The binder covered a patch of beta strands and neighbouring loops on a bacterial ChrR cupin-like domain-containing protein, a surface where small hydrophobic side chains mingle with histidines, serines and charged groups.

Target sequence: MASTRVDYDSMDWTSAVPFYGPAAVQAGRELVQLKILSDRRAEGGGIAWLVKFDPPSGKLIKIVATALSDEHVFNLQGGRATKSGQPAHGSGGYSLNPKGQPHSAMIATETTALVIYTGEPDEVHSMELVEIAPAH

The starting design was a 66-residue minibinder that met this patch with two helices: QNFEGMSREELKEELRRVRKSYERLKRYVERIRRNGLAEDEENRNIIEVYKRTKKKYRELKKEVGQ

Structure prediction before any mutation:
């Protein structure tokens, strides 16, 4: 066991397919990428990463997942959106998805977050591109 | 079709995965319906995926013969 120290600004973004599945790449576009900061799951701990979502212009990334451990989300840039592409209520801050909690997010603009899982990351039920709906 | 080109072992593994997803989503959807929370936008997204997952689960059960 040793302390982990990383300069995440100098890390490259890597494929999220191992965690989000094949839907992380659609039509040659990386919809989601990761910088894995630490992974202690083999020792009974959790995993921490930076995530970047990159929706194409005019589209939303729509995700439905269940937290398999407590999921702490610290939004760094962008945030969750409504179906019309506007910032959702409470977007851009901190979220907690407790273990066992199904949840959904829509992403309309490039979004980055620090995510800390106390164990396994989410079971992803669906990740798809949808059209932005007209505003009210 | 979602199942084209899958071996029997791949179908069984997909069935196990989809069954787990279905049961998790079902438990939650039953709770939100019971508590009158089904109209929330986030919950509507979850219900939509639950319905698709339920259909896929039933189709996979037929394909595997379970």
């Amino acid at each position: 066991m040793a302390s982990t120290r990383v300069d995440y600004d100098s890390m490259d973004w890597t494929s999220a397919v191992p965690f989000y599945g094949p839907a992380a790449v659609q039509a040659g576009r990386e919809l989601v990428q990761l910088k894995i900061l630490s992974d202690r799951r083999a020792e009974g701990g959790g995993i921490a990463w930076l995530v970047k979502f990159d929706p194409p212009s005019g589209k939303l990334i729509k995700i439905v997942a269940t937290a398999l451990s407590d999921e702490h989300v610290f939004n760094l840039q962008g945030g969750r959106a409504t179906k019309s592409g506007q910032p959702a209520h409470g977007s851009g801050g901190y979220s907690l998805n407790p273990k066992g909690q199904p949840h959904s997010a829509m992403i309309a603009t490039e979004t980055t977050a620090l995510v800390i899982y106390t164990g396994e990351p989410d079971e992803v039920h669906s990740m798809e591109l949808v059209e932005i709906a007209p505003a009210h | 079709q979602n199942f084209e080109g899958m071996s029997r072992e791949e179908l069984k593994e997909e069935l196990r995965r989809v069954r787990k997803s279905y049961e998790r989503l079902k438990r939650y959807v039953e709770r939100i319906r019971r508590n009158g929370l089904a109209e929330d936008e986030e919950n509507r997204n979850i219900i939509e995926v639950y319905k698709r997952t339920k259909k896929k689960y039933r189709e996979l059960k037929k394909e595997v013969g379970q």

All structures and binding changes here were computed from modelled interfaces, and none was measured. Each mutant was compared with the parent sequence, the best design up to that point. Residues belong to the binder unless assigned to the target.

## Mutant 1: positions 42 and 49

p.Glu42Lys + p.Val49Ile altered helix 2, where Glu42 hydrogen-bonded to the backbone of target Ser104 and Val49 lay against target Val64, His125 and Ser126. Predicted affinity fell sharply. No reliable binding arrangement emerged; the charge reversal, the extra bulk or both may have been responsible.

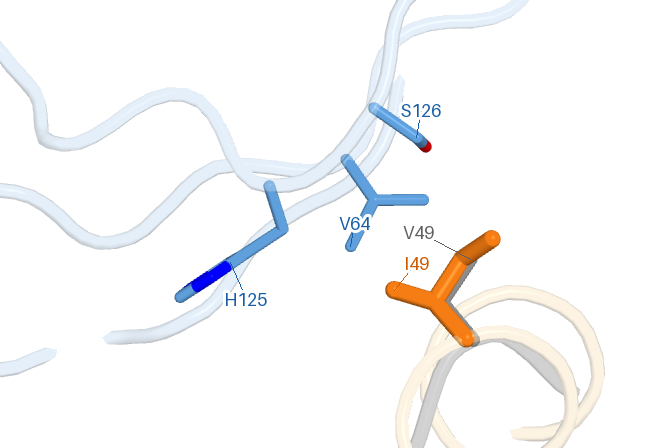
p.Val49Ile beside target Val64, His125 and Ser126, with the old side chain gray, the new one orange and target residues blue. In every panel, a dashed line is a polar contact in that particular model; the description keeps to bonds found in a majority of the models.

## Mutant 2: positions 45 and 46

Before p.Asn45Leu + p.Ile46Val, Asn45 touched target Lys62 and hydrogen-bonded to target Ser104, while Ile46 rested on target Val64, Pro102 and His103. The predicted effect was negative. Leu45 met target Ser104 and Met106 but could not form the side-chain hydrogen bond, and the shorter Val46 lost target Pro102. Either loss could have mattered.

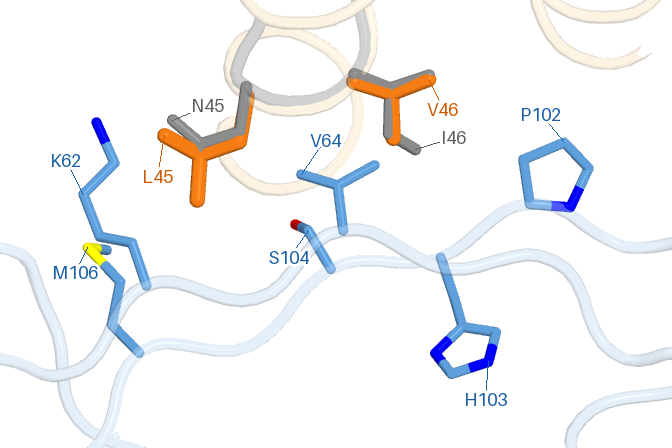
p.Asn45Leu + p.Ile46Val among target Lys62, Val64, Pro102 and Ser104.

## Mutant 3: positions 25 and 46

p.Leu25Arg + p.Ile46Tyr changed Leu25, which leaned on target His125 from helix 1, and Ile46, which covered target Val64 and Pro102. This was expected to hurt badly. The complex could not be modelled with confidence, perhaps because larger, more polar groups fitted these hydrophobic contacts poorly.

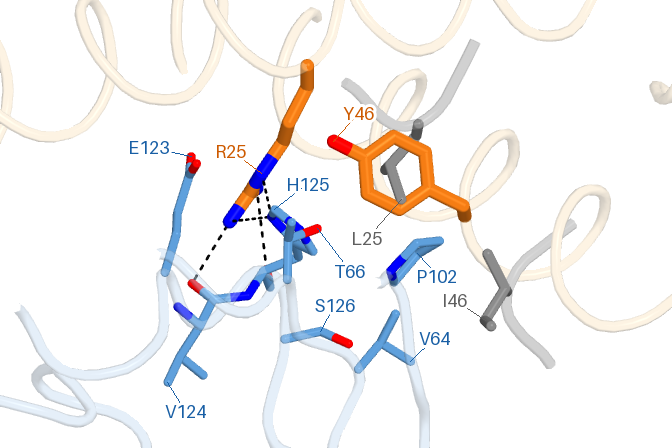
p.Leu25Arg + p.Ile46Tyr near target Val64, Pro102 and His125.

## Mutant 4: positions 21 and 28

Ser21 hydrogen-bonded to target Glu123 and His125, and Tyr28 lay over target Pro102. With p.Ser21Ala + p.Tyr28Gln, predicted affinity fell. Ala21 only grazed its partners, while Gln28 kept the proline contact and hydrogen-bonded to target Gln101. That bond apparently did not repay the loss of the serine hydroxyl, the aromatic ring or both.

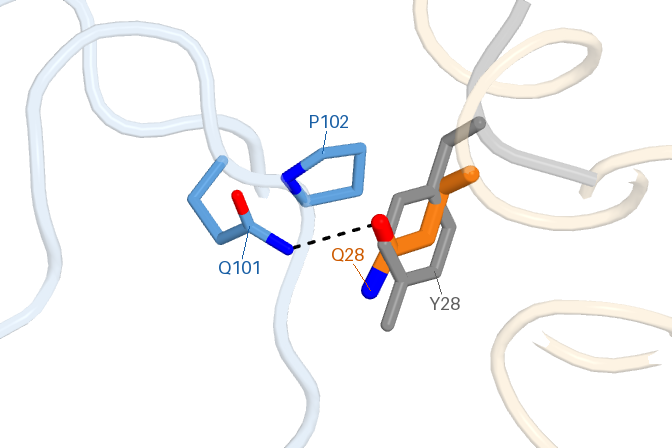
p.Tyr28Gln with target Gln101 and Pro102.

## Mutant 5: positions 24 and 42

p.Arg24Lys + p.Glu42Phe replaced Arg24, which touched target Thr66 and formed a salt bridge with target Glu123, and Glu42, the partner of target Ser104. The predicted effect was strongly negative. The binder's placement became uncertain, so contacts could not explain the drop.

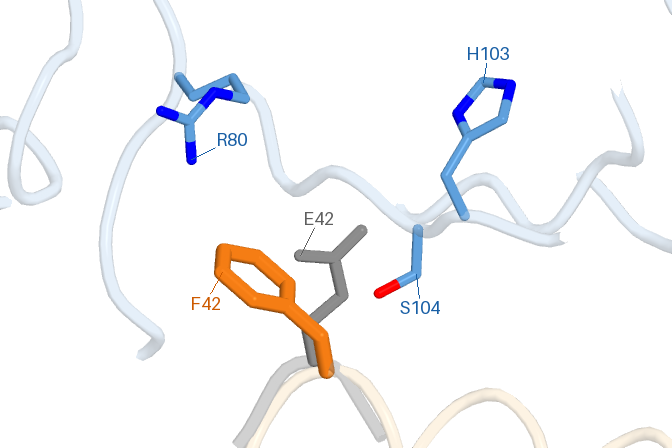
p.Glu42Phe near target Arg80, His103 and Ser104.

## Mutant 6: positions 20 and 24

In p.Lys20Arg + p.Arg24Trp, both original residues faced target Glu123: Lys20 scarcely reached it, whereas Arg24 held the salt bridge. Predicted affinity rose, and this became the parent sequence.

Arg20 took over the salt bridge, and Trp24 spread across target Thr66, Leu68, Gly100 and His125. Ser21 lost its bond to target Glu123 but settled against target His125. The replacements probably complemented each other, with the charge pair moving one helical turn while a broad ring covered more surface. Neither was tested alone.

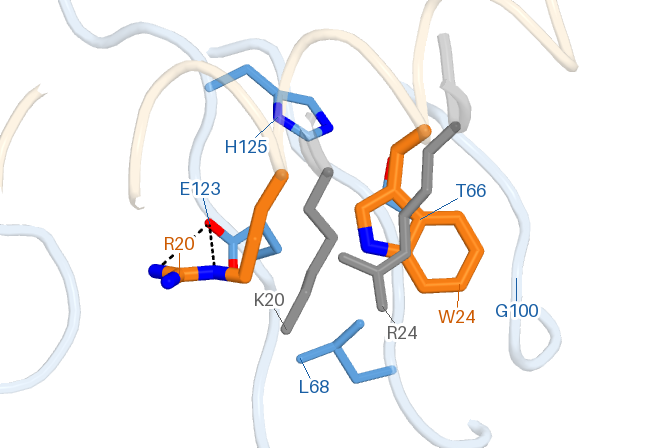
p.Lys20Arg + p.Arg24Trp with target Thr66, Leu68, Gly100, Glu123 and His125.

## Mutant 7: positions 21 and 59

p.Ser21Ala + p.Glu59Arg changed the serine bonded to target His125 and a glutamate with no lasting target contact. Predicted affinity held about level, so the parent stayed. Ala21 still touched the histidine, and Arg59 found no partner. New contacts from Leu25, Tyr28 and Arg31 around target Gln101 and Pro102 may have offset the missing hydrogen bond.

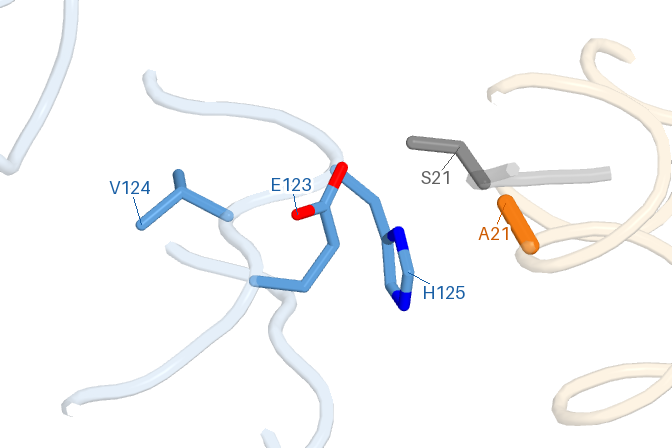
p.Ser21Ala beside target Glu123, Val124 and His125.

## Mutant 8: positions 21 and 42

p.Ser21Ala + p.Glu42Asp shortened the side chains bonded to target His125 and Ser104, respectively. The predicted effect was roughly neutral, and the pair was not kept. Asp42 left the serine for a salt bridge with target Arg80, and Arg17 paired with target Glu123, plausibly balancing the lost bonds.

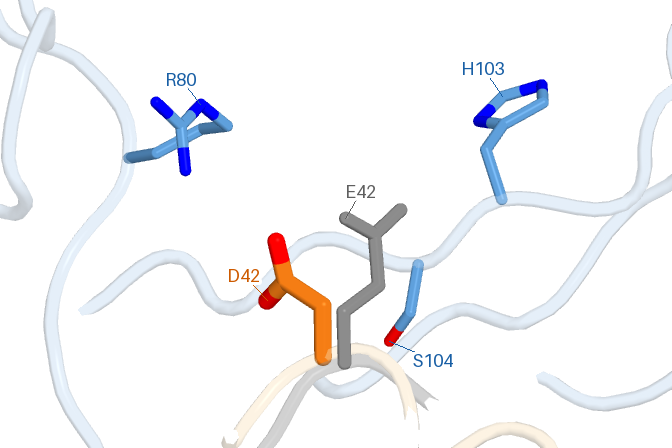
p.Glu42Asp near target Arg80, His103 and Ser104.

## Mutant 9: positions 45 and 49

Asn45 sat between target Lys62 and Ser104, and Val49 against target Val64, His125 and Ser126. p.Asn45Tyr + p.Val49Ile enlarged both, and predicted affinity fell steeply. Tyr45 hydrogen-bonded to target Glu128 instead of Ser104, and Ile49 lost target His125. Ile46 also left target Pro102, and Glu48 lost its salt bridge to target Lys62, suggesting that added bulk had disturbed the seating of helix 2.

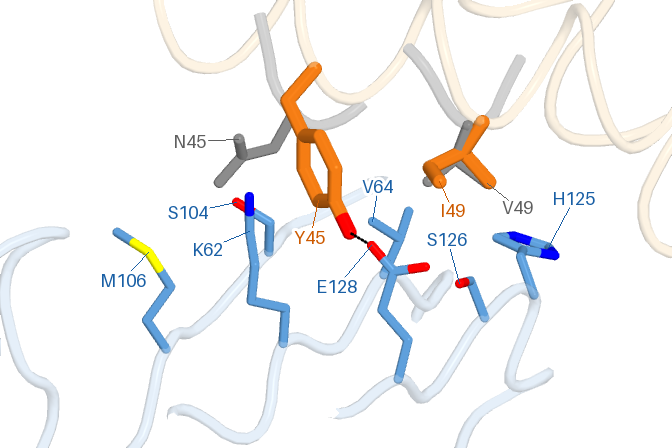
p.Asn45Tyr + p.Val49Ile among target Lys62, Val64, Ser104, His125 and Glu128.

## Mutant 10: positions 25 and 48

p.Leu25Tyr + p.Glu48Gln replaced the leucine against target His125 and the glutamate paired with target Lys62. A large negative effect was predicted. No dependable complex resulted, though crowding at position 25 and the lost charge at 48 were both plausible causes.

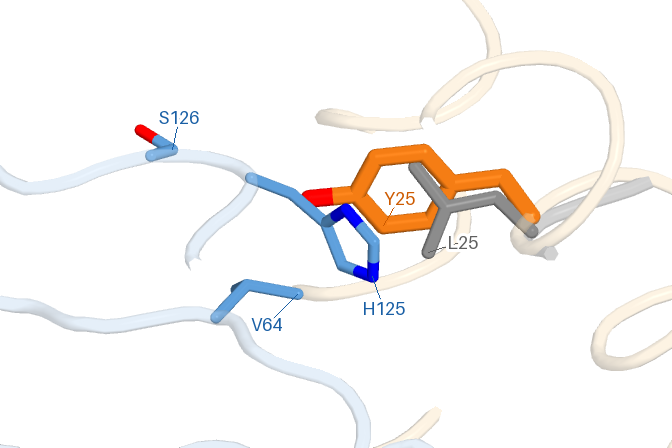
p.Leu25Tyr, overlaid on the parent's pose, with target Val64, His125 and Ser126.

## Mutant 11: positions 31 and 42

Arg31 only brushed target Gln101, while Glu42 bonded to target Ser104. p.Arg31Leu + p.Glu42Tyr left predicted affinity about unchanged, and the parent was retained. Leu31 made no lasting contact. Tyr42 lay against target Arg80 and Met106 and hydrogen-bonded to the backbone of target Ala81, but Asn45 lost its bond to target Ser104 and Ile46 left target Pro102. A ring could evidently fit here, with gains and losses seeming to cancel.

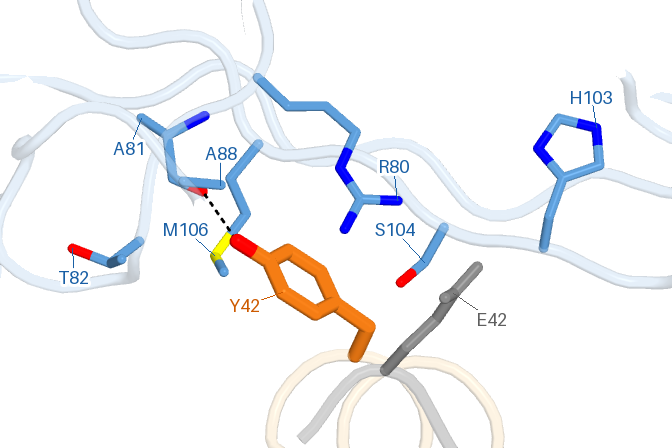
p.Glu42Tyr with target Arg80, Ala81, Ser104 and Met106.

## Mutant 12: positions 49 and 52

p.Val49Pro + p.Arg52Lys altered the valine over target Val64 and the arginine paired with target Glu128. The change was expected to hurt severely. The model found no trustworthy fit. Proline breaks a helix's backbone hydrogen bonding, making it the likelier culprit, although the lysine may have contributed.

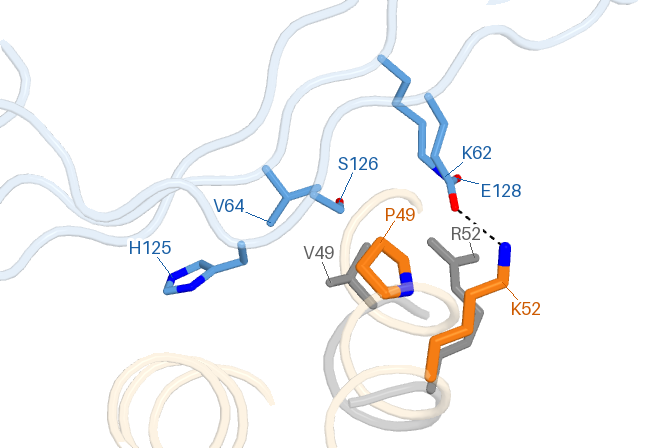
p.Val49Pro + p.Arg52Lys near target Val64, His125, Ser126 and Glu128.

## Mutant 13: positions 45 and 52

With p.Asn45Gln + p.Arg52Lys, the partners of target Ser104 and Glu128 each kept their general chemistry. Predicted affinity fell. Lys52 preserved the salt bridge, but the longer Gln45 hydrogen-bonded to target Lys62 instead of Ser104. Side-chain reach may therefore have mattered as much as polarity.

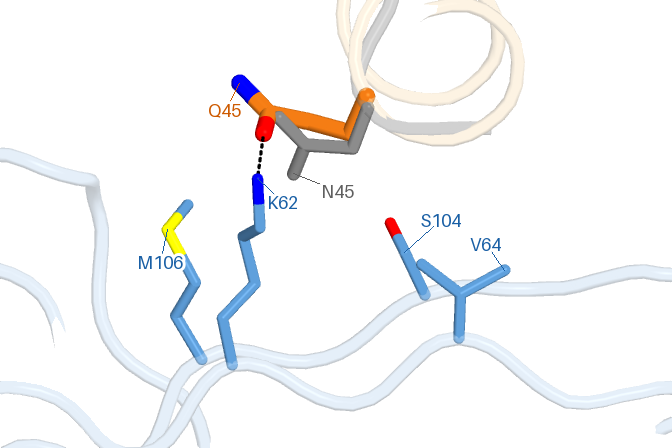
p.Asn45Gln with target Lys62, Val64, Ser104 and Met106.

## Mutant 14: positions 34 and 51

p.Arg34Ala + p.Lys51Glu replaced basic residues on helices 1 and 2, neither in steady contact with the target. The pair was expected to help and joined the parent sequence. The new residues made no steady contacts either, so the interface did not explain the gain. Lower positive charge or better helix stability might have contributed.

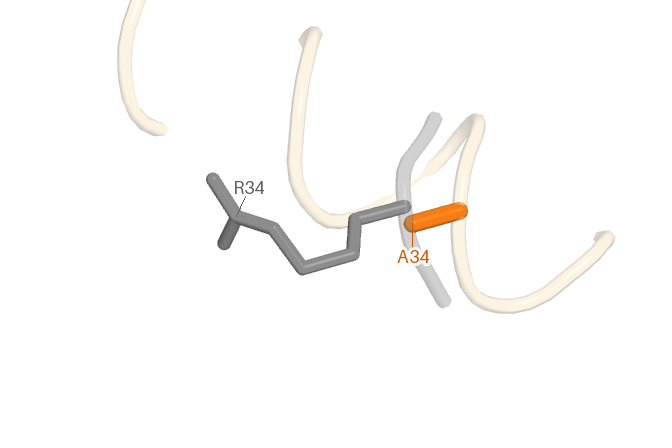
p.Arg34Ala, with no target residue close enough to draw.

## Mutant 15: positions 17 and 42

Arg17 lay just within reach of target Glu123, and Glu42 bonded to the backbone of target Ser104. For p.Arg17Lys + p.Glu42Asp, the predicted effect was negative. Lys17 had no steady partner, and Asp42 touched the serine without bonding. Unlike in mutant 8, no salt bridge to target Arg80 appeared, which may explain the difference.

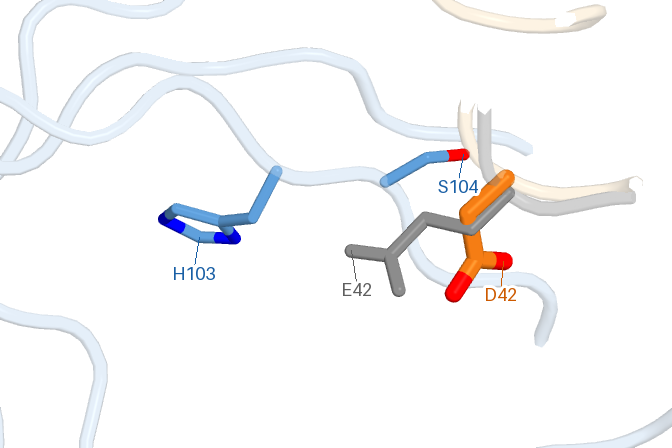
p.Glu42Asp beside target His103 and Ser104.

## Mutant 16: positions 42 and 62

p.Glu42Asp + p.Lys62Ala changed the partner of target Ser104 and the binder's own Lys62, which had no regular target contact. Predicted affinity fell. Ala62 stayed clear of the target and Asp42 hardly reached the serine, again suggesting that aspartate was too short for the backbone bond.

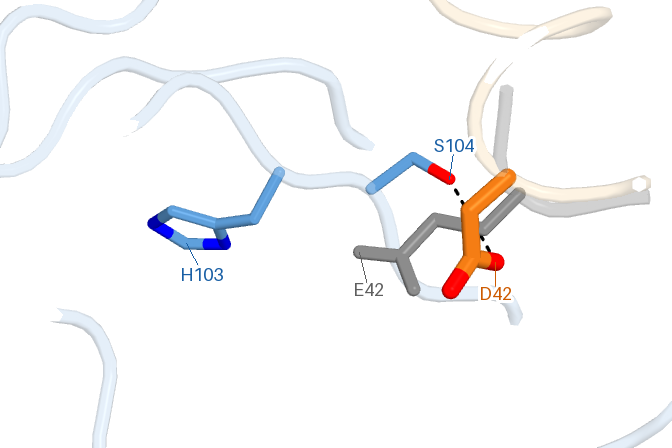
p.Glu42Asp with target His103 and Ser104.

## Mutant 17: positions 21 and 63

p.Ser21Ala + p.Glu63Leu removed the hydroxyl bonded to target His125 and a glutamate outside the interface. This was expected to hurt. Ala21 only skimmed the histidine, Leu63 found no partner, and Ile46 lost target Val64, despite new contacts from helix 1. Since Ala21 had appeared in two neutral mutants, it could not clearly be blamed alone.

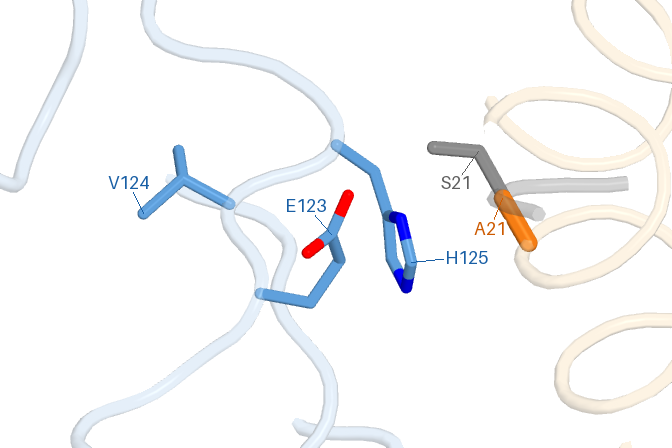
p.Ser21Ala near target Glu123, Val124 and His125.

## The resulting design

The best design was mutant 14, carrying p.Lys20Arg + p.Arg24Trp + p.Arg34Ala + p.Lys51Glu. Its interface was modelled with confidence, and its predicted affinity was far above that of the starting design.

Final sequence: QNFEGMSREELKEELRRVRRSYEWLKRYVERIRANGLAEDEENRNIIEVYERTKKKYRELKKEVGQ

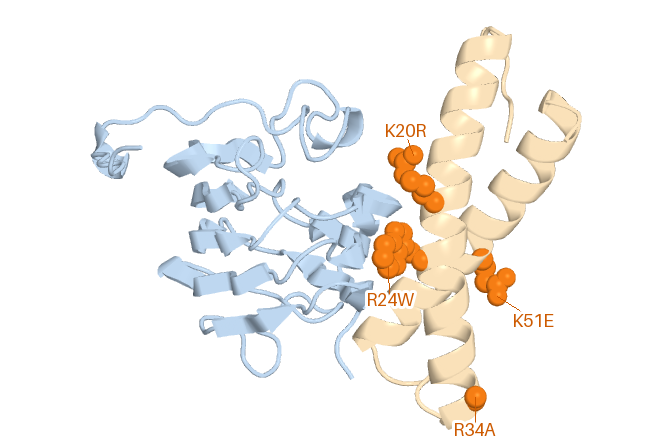
The whole final complex, with the target pale blue, the binder pale orange and side chains that differ from the start as orange spheres.

## What this surface wanted

On helix 1, the predictions favored a broad aromatic at 24 over target Thr66, Leu68 and His125, together with arginine at 20 for target Glu123. Leu25 against target His125 and Tyr28 over target Pro102 completed that face, while Ser21 was sometimes dispensable.

On helix 2, they favored the aliphatic Ile46 and Val49 over target Val64, a short amide at 45 for target Ser104, and complementary charges at 48 and 52 for target Lys62 and Glu128. Position 42 was more flexible, although nothing tried there outdid glutamate. Away from the interface, they favored Ala34 together with Glu51.

Because replacements came in pairs, individual blame remained uncertain. Still, the predictions argued against enlarging positions 25, 45, 46 or 49, putting proline in helix 2, or giving up hydrogen bonds to target Ser104 without a compensating contact.